Our target was the large ribosomal subunit protein uL23 from Vibrio vulnificus: MITQERLLKVLRAPHISEKATMAAEKANTIVFKVAKDATKKEIKAAVEQLFEVEVKSVNTLITKGKTKRQGLRQGRRSDVKKAYVTLKEGQDLDFVGGAE

We began with this antibody Fv: VH: QVQLVESGGGVVRPGRSLRLSCAASGFTFSPSKMNWVRQAPGKGLEWVAYINPNGKFIYYRDSVKGRFTISRDDSKNTLYLQMNSLRTEDTAVYYCARNDPLGIYFGLYVYGMGVWGLGTTVTVSS VL: DIVMTQSPLSLSVTPGEPASISCRSSQSVDPEDPGNQLDWYLQKPGHSPQLLIYLISNRASGVPDRFSGSGSGTEYTLKISRVEAEDVGVYYCMQLLVNIITFGQGTKLEIK

This is the structural model for those sequences.
């Protein structure tokens, strides 16, 4: 069972981009930024509880952060984990005007 | 006009049960997200329970879990709260409230309790 | 558990003067996070609650522009630029965190 505190750490804001919009329109798939240590099971539970929908599948991808240099120190942008969350047929998300 | 009317309140002894009803009119009930909120005499607001449109997502405050059951009958446009094992601390005015979509922010709908009933009074006393 | 602390608990204001009500939450609010929302409600004497401000600073339909909300992190403020007699009542801050709603204890606004 996922706790409220964990649920908030798992799921970040939806990712809005041209690519994410295409996934939503073509595959009933919503893209979320998620915690790097989030599991597919946790992501599914979080999406179902927050948006009151049934999830068919979750696929995750980690995008490596780019290395940046400032003076003698070398910094790195954090890795970004994204979840491609596919909803069951007939489900809709209250997202990008969803319930129309 | 849009209206919510609660009923079923009354005076009961601890350990007894009551069932509250909330009759909806002036809007389509079946897609509505619904809440129960209570207010003890002279006290503040306290959220009690939530039910989503298809009844698959139901949430309670911890102090009522296992004792209260929220339900809905869309054919009657009615929300219910079955209250079992009542305690004196359950004494309150009980409101039903509808979540309304208020706008889209950061790609998501934002909701708030925009329509409230008038309340029904539940008194639990020896 | 989320704790919502309002101050003051009671406020007496001369008509036409400003009022300010604070709300502190034990859990910070980031409006970009799904399921984390801070709102304000007003309950006028003898009435049901009504939504006043949602998502920190947005006025609900029909709410006069003399009401404004602001804040970040764990500290939030409701301001009334010029208090009117109709503004009497109890003001509640509220936080939605995922599927749980928590209200502050309320601030009673009275007219001097």
């Amino acid at each position: 069972m996922i706790t409220q505190e964990r649920l908030l750490k798992v799921l970040r804001a939806p990712h809005i981009s041209e690519k994410a919009t295409m996934a939503a329109e073509k595959a009933n798939t919503i893209v979320f930024k998620v915690a790097k240590d989030a599991t597919k099971k946790e992501i599914k539970a979080a999406v179902e509880q927050l948006f009151e929908v049934e999830v068919k599948s979750v696929n995750t991808l980690i995008t490596k952060g780019k290395t940046k240099r400032q003076g003698l120190r070398q910094g790195r942008r954090s890795d970004v984990k994204k979840a491609y969350v596919t909803l069951k047929e007939g489900q809709d998300l209250d997202f990008v005007g969803g319930a129309e | 006009q849009v209206q919510l009317v609660e009923s079923g309140g009354g005076v009961v002894r601890p350990g007894r049960s009551l069932r509250l009803s909330c009759a909806a009119s002036g809007f389509t009930f079946s897609p509505s997200k619904m809440n129960w909120v209570r207010q003890a005499p002279g006290k503040g607001l306290e959220w009690v329970a939530y039910i989503n449109p298809n009844g698959k997502f139901i949430y309670y405050r911890d102090s009522v879990k296992g004792r209260f059951t929220i339900s809905r009958d869309d054919s009657k446009n009615t929300l219910y709260l079955q209250m079992n094992s009542l305690r004196t601390e359950d004494t309150a005015v009980y409101y039903c409230a509808r979540n309304d979509p208020l706008g889209i922010y950061f790609g998501l709908y934002v909701y708030g309790m925009g329509v409230w009933g008038l309340g029904t009074t539940v008194t639990v006393s020896s | 558990d989320i704790v919502m602390t309002q101050s003051p608990l009671s406020l007496s204001v001369t008509p036409g003067e400003p009022a300010s009500i604070s709300c502190r939450s034990s859990q910070s609010v980031d409006p970009e996070d799904p399921g984390n929302q801070l709102d304000w409600y007003l309950q006028k004497p003898g009435h049901s609650p009504q939504l006043l401000i949602y998502l920190i600073s947005n006025r609900a339909s029909g709410v006069p522009d003399r009401f404004s909300g602001s804040g970040s992190g764990t500290e939030y403020t409701l301001k009334i630029s010029r208090v009117e007699a109709e503004d009497v009542g109890v003001y509640y801050c509220m936080q939605l965190l995922v599927n749980i709603i928590t209200f502050g204890q309320g601030t009673k606004l009275e007219i001097k």

Numbering runs sequentially along each chain. Antibody residues carry VH or VL, and all others belong to the target.

The site combined helical residues, including Gln4, Leu7 and Leu8, with neighboring loops. Initially, VL lay against those three residues, VH CDR1 and CDR2 faced acidic Glu52 and Glu54, and VH CDR3 reached Pro14, Phe51 and the loop around Phe95. All structures and binding effects here are a model's predictions, not measurements.

The first design, VH Gly107Trp/VL Asp33Glu, was predicted to bind worse than its parent, meaning the best design so far. The glycine had made a backbone hydrogen bond with Val96, and the aspartate a salt bridge with Arg12. The variant could not be placed reliably, so crowding by tryptophan was only a guess.

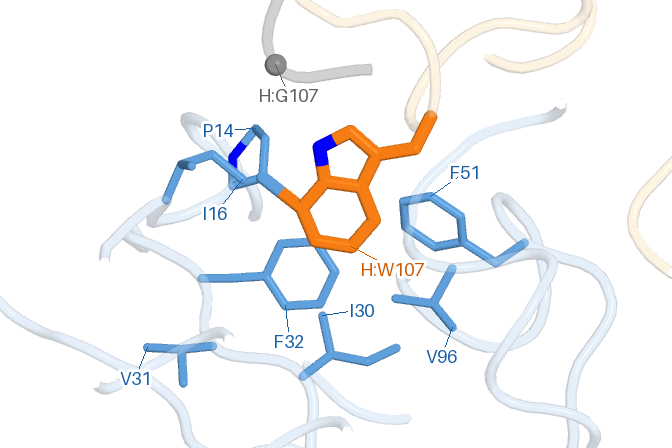
VH Gly107Trp near Pro14, Phe51 and Val96, with the old binder overlaid on the new pose (old side chain gray, new orange, target blue). These views use one predicted model apiece and draw its polar contacts as dashes; the discussion ignores those that don't recur across predictions.

Under VH Tyr109Leu, predicted affinity moved slightly upward. Tyrosine had rested against Asp94; leucine kept that contact and added a hydrogen bond between their backbones. Perhaps the smaller side chain let the loops settle together. This became the parent.

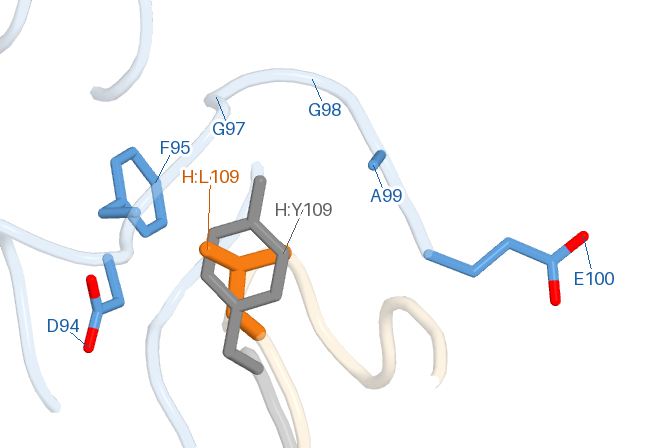
VH Tyr109Leu beside Asp94 and Phe95.

Modelled binding by VH Leu109Tyr/VL Leu97Phe trailed that of the parent. One edit undid the previous change, and the other replaced a leucine touching Leu8. With no dependable structure, their effects could not be separated.

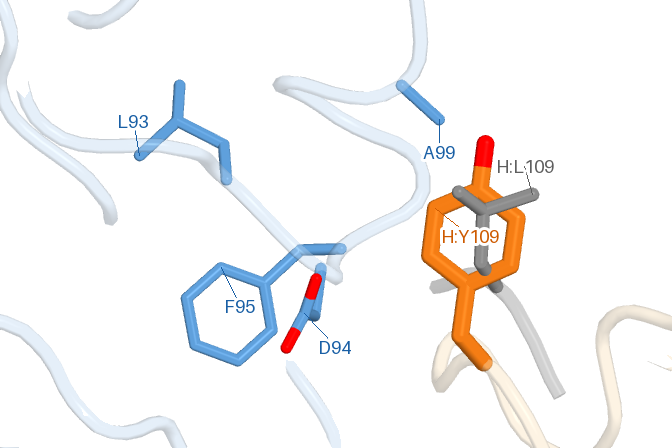
VH Leu109Tyr beside Leu93, Asp94 and Phe95.

Next, VL Val98Ala versus the parent: the variant was predicted to bind more weakly. Valine had nestled against Gln4, Leu7 and Leu8, its backbone hydrogen-bonding to Gln4. Alanine's placement was uncertain, but losing two methyl groups plausibly left this greasy helix face less covered.

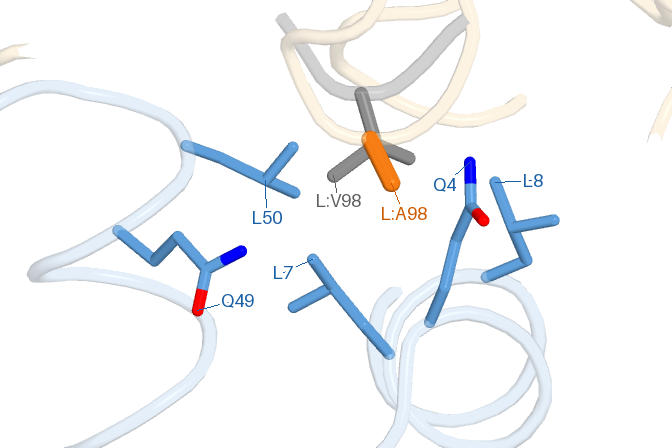
VL Val98Ala among Gln4, Leu7 and Leu8.

Swapping in VH Tyr105Asn/VL Ile100Thr left predicted binding about the same. Neither residue at VH 105 touched the target steadily. At VL 100, a glancing contact with Gln4 became a hydrogen bond, while elsewhere salt bridges to Arg12 appeared and a hydrogen bond to Gln49 vanished. These changes may have cancelled out, and the parent stayed.

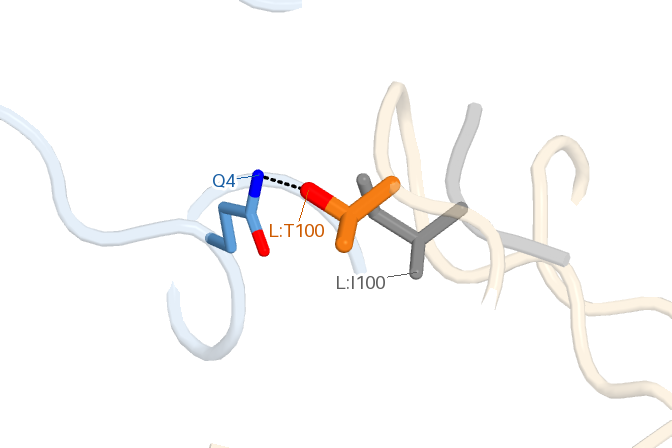
VL Ile100Thr beside Gln4.

Edited by VH Lys33Tyr/VH Tyr50Lys, the antibody was expected to bind far less strongly. The original lysine had formed salt bridges with Glu52 and Asp94, and the tyrosine had hydrogen-bonded to Glu52. No trustworthy pose emerged, but since the exchange preserved net charge, the exact placement of these groups probably mattered.

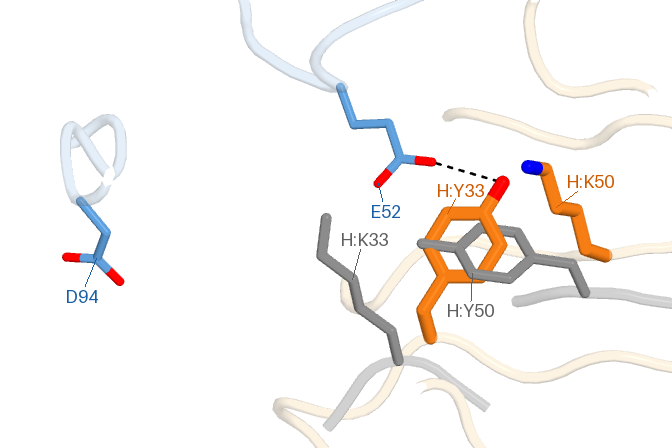
VH Lys33Tyr/VH Tyr50Lys with Glu52 and Asp94.

The VH Asn54Thr/VL Leu97Tyr design was predicted to bind better, and became the parent. VH 54 made no lasting contact either way. At VL 97, tyrosine lay on Leu8 as leucine had, perhaps offering it a broader surface. Across the interface, VH Leu109 gained a backbone hydrogen bond with Phe95, and VH Ile104 and VH Gly107 shifted from Val96 to Gly97. This comparison alone could not divide the credit.

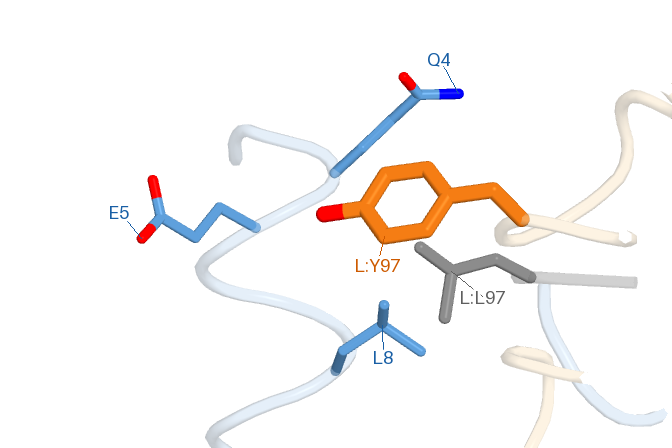
VL Leu97Tyr beside Gln4, Glu5 and Leu8.

Under VH Phe57Lys/VH Gly107Trp, computed affinity fell sharply. The phenylalanine had covered Glu52 and Val53, and the glycine had bonded to the backbone of Gly97. The new arrangement was unresolved; lost ring packing, added bulk in a close-fitting loop, or both could have been responsible.

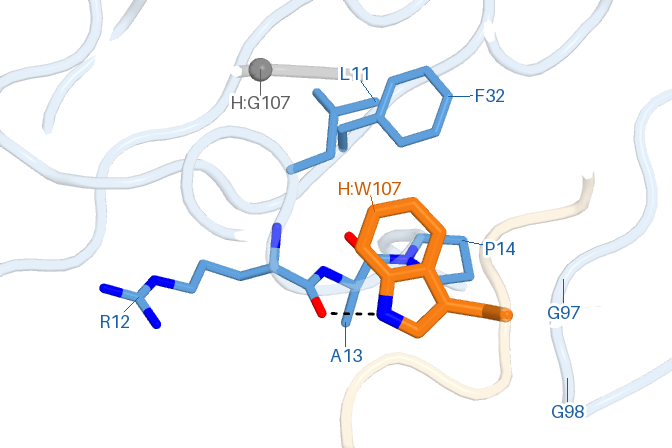
VH Gly107Trp near Arg12, Pro14 and Gly97, with the old binder overlaid on the new pose.

Predicted binding by VL Asp33Leu/VL Val98Pro fell short of the parent's. The aspartate had by now only grazed Leu8, whereas leucine leaned on Arg12. Proline kept valine's contacts with Gln4 and Leu8 and traded Gln49 for Leu7 and Leu50. However, the backbone bond from VH Gly107 to Gly97 disappeared, so the added packing may have come at the expense of the fit elsewhere.

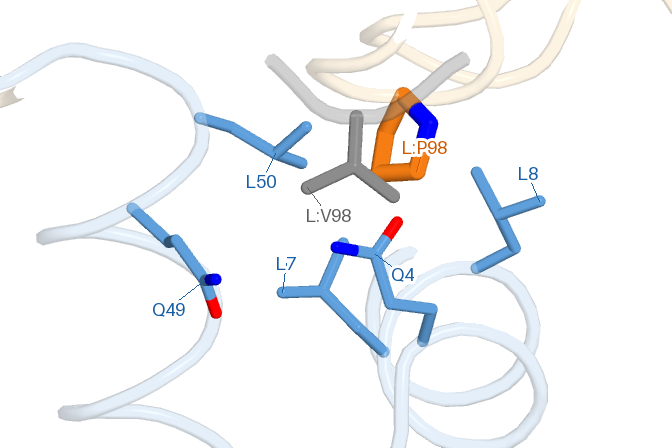
VL Val98Pro among Gln4, Leu7, Leu8 and Leu50.

Then VH Phe106Asn/VL Asp33Leu versus the parent: the variant bound tighter in the model, and both edits were carried forward. VH 106 only skimmed Ala13 and Pro14, before and after. This time the leucine settled on Leu11, a natural hydrophobic partner, and VL Val98 picked up Leu7. That packing offered a plausible explanation, though neither edit was tested alone.

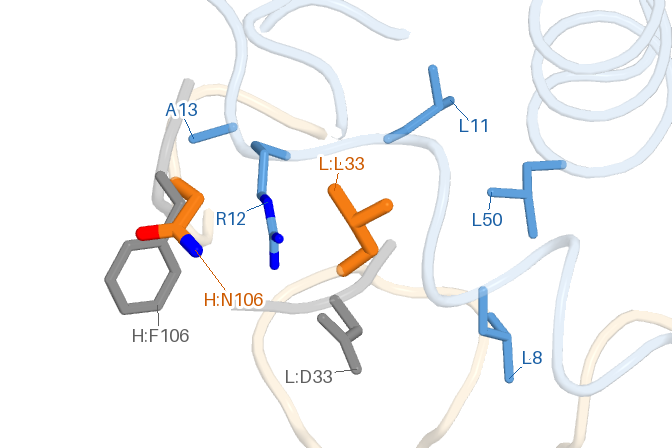
VH Phe106Asn/VL Asp33Leu near Leu8, Leu11 and Ala13.

Swapping in VH Asn106Gly/VL Leu33Glu left a far weaker predicted binder, with no clear pose. Glutamate put a charge where leucine had met Leu11, and glycine may have loosened VH CDR3 beside Ala13 and Pro14. Either could have hurt.

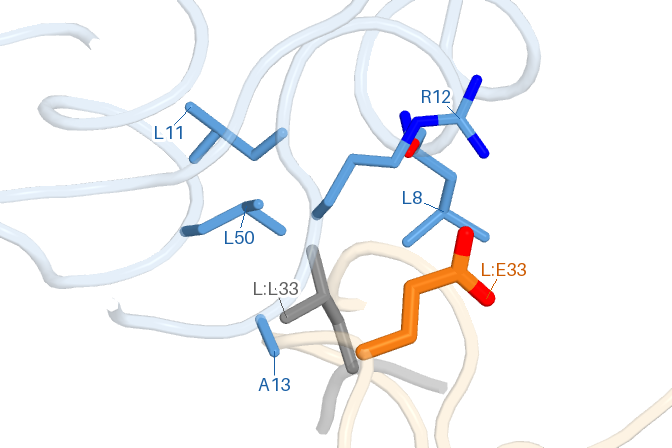
VL Leu33Glu near Leu8, Leu11 and Arg12.

With VH Phe57Glu/VH Leu108Met, the antibody was expected to bind much less strongly. The ring over Glu52 and Val53 became an acid, inviting repulsion. The branched leucine seated among Pro14, Phe51 and Phe95 became a more flexible methionine. Both were plausible costs, but the new contacts could not be established.

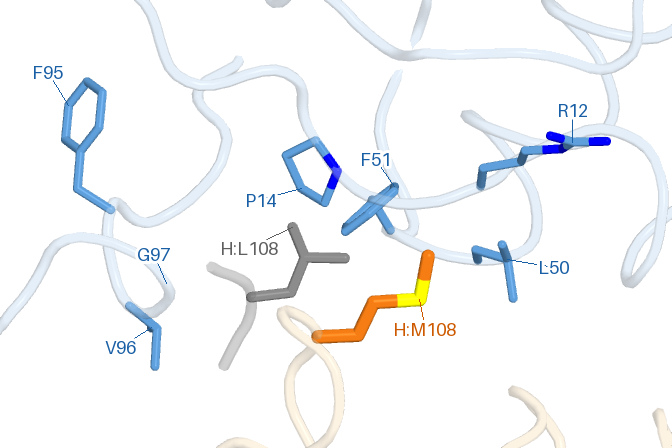
VH Leu108Met among Pro14, Phe51 and Phe95.

The VH Leu109Phe design probably bound worse, according to the prediction. Phenylalanine retained leucine's packing and backbone bond with Phe95, and also touched Asp94, Val96 and Gly97. Yet VH Phe57 lost Val53 and VL Val98 lost Leu7, suggesting that accommodating the ring disturbed other regions.

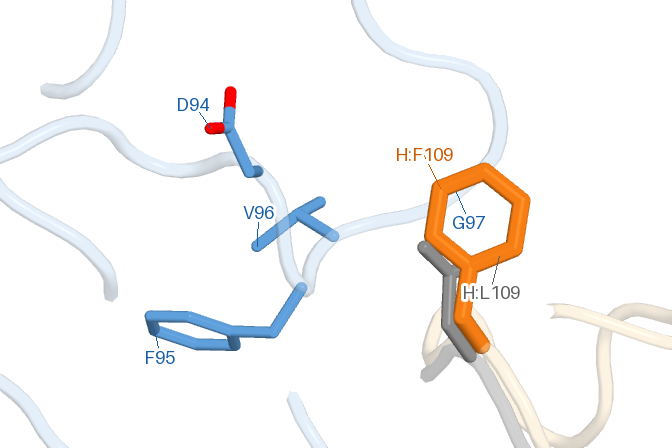
VH Leu109Phe along Asp94, Phe95, Val96 and Gly97.

Under VL Tyr97Leu, modelled affinity moved downward. Leucine still touched Leu8 and even added a backbone hydrogen bond to Gln4, but VH CDR3 exchanged backbone partners, with VH Gly107 leaving Gly97 and VH Leu109 leaving Phe95. This reversal isolated a benefit from tyrosine, which may have helped orient the whole antibody.

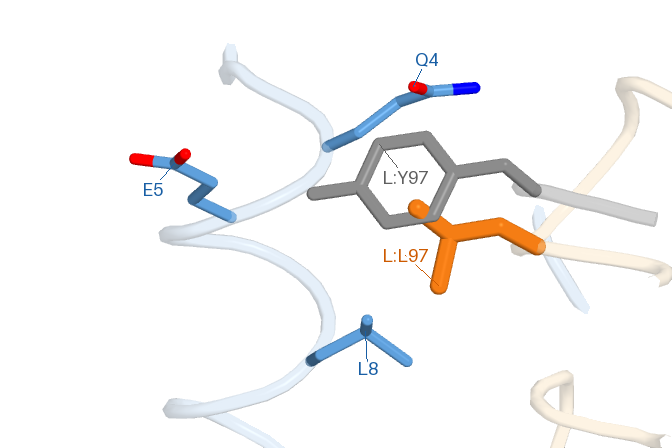
VL Tyr97Leu beside Gln4, Glu5 and Leu8.

Computed binding by VH Phe29Lys/VH Leu109Asp resembled that of the parent, which was retained. VH 29 had no steady contact in either form, and aspartate preserved leucine's packing and backbone bond with Phe95. Apparently the backbone mattered more at VH 109 than a hydrophobic side chain did.

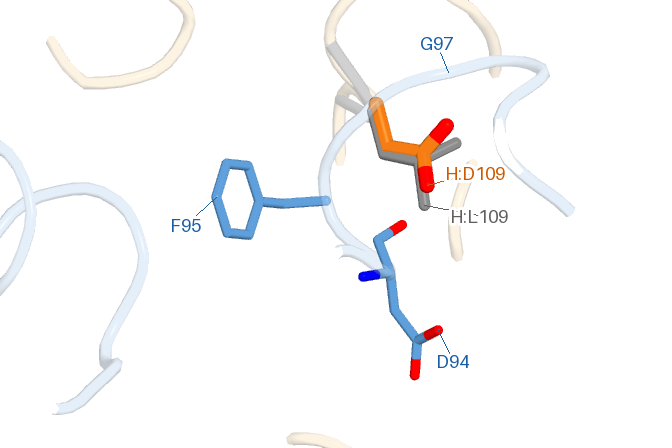
VH Leu109Asp beside Asp94, Phe95 and Gly97.

Next, VL Ile100Ser versus the parent: the variant was predicted to bind more weakly. Isoleucine's faint contact with Gln4 disappeared, as did VH CDR3 backbone bonds to Phe95 and Gly97. The local contact explained little. Since threonine had been tolerated in an earlier pair, a branched side chain may have supported this VL loop.

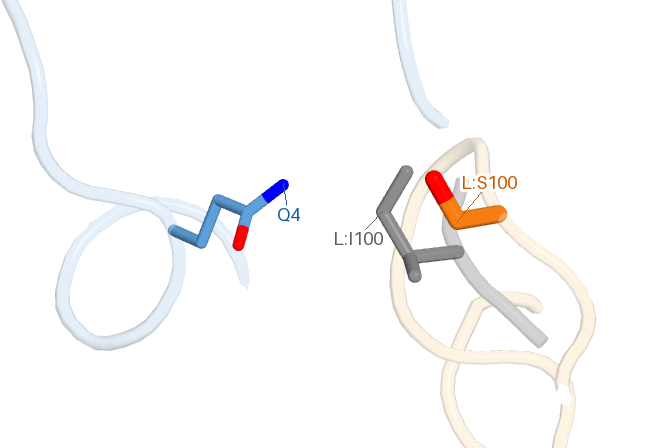
VL Ile100Ser beside Gln4.

Swapping in VL Leu33Asn/VL Tyr97Leu left a weaker binder in the model. Polar asparagine merely brushed Leu11 and Arg12, where leucine had packed against Leu11. VL 97 still met Leu8, but VH contacts with Gly97 were lost. Because VL Tyr97Leu had already hurt alone, asparagine's share was unclear.

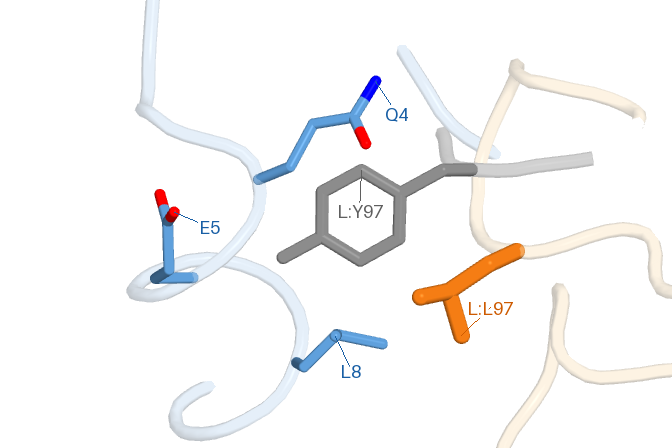
VL Tyr97Leu with Gln4, Glu5 and Leu8.

The best design overall thus carried VH Asn54Thr/Phe106Asn/Tyr109Leu and VL Asp33Leu/Leu97Tyr. It was predicted to bind far better than the starting antibody, with moderate confidence in its interface. Here is its sequence: VH: QVQLVESGGGVVRPGRSLRLSCAASGFTFSPSKMNWVRQAPGKGLEWVAYINPTGKFIYYRDSVKGRFTISRDDSKNTLYLQMNSLRTEDTAVYYCARNDPLGIYNGLLVYGMGVWGLGTTVTVSS VL: DIVMTQSPLSLSVTPGEPASISCRSSQSVDPELPGNQLDWYLQKPGHSPQLLIYLISNRASGVPDRFSGSGSGTEYTLKISRVEAEDVGVYYCMQLYVNIITFGQGTKLEIK

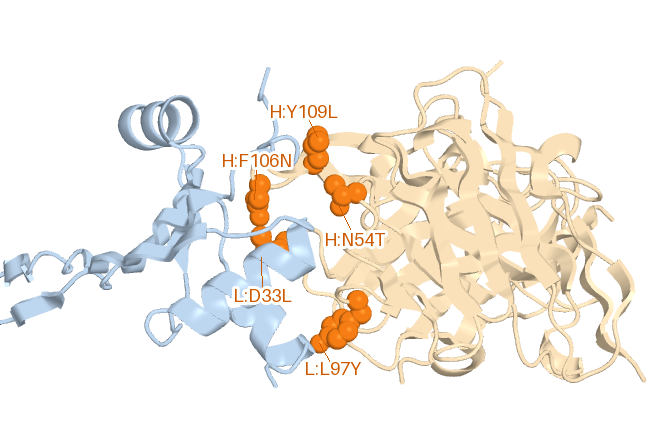
The whole final complex, with the target pale blue, the binder pale orange and side chains changed from the start as orange spheres.

So what did this target want? Along Leu7, Leu8 and Leu11, the predictions favored hydrophobic cover: tyrosine at VL 97 and valine at VL 98, each supported by a single edit, and leucine at VL 33, supported only in pairs. Around Glu52, they favored keeping the charge of VH Lys33, the hydroxyl of VH Tyr50 and the ring of VH Phe57, again on paired evidence. In VH CDR3, they favored retaining leucine at VH 108 against Pro14, Phe51 and Phe95, flanked by backbone bonds from glycine at VH 107 and a modest, nonaromatic residue at VH 109.

The predictions argued against shrinking VL 98 or VL 100, and against designs carrying proline at VL 98, tryptophan at VH 107, glutamate at VL 33 or either charge at VH 57. Extra contacts at one position were not enough when the fit suffered elsewhere.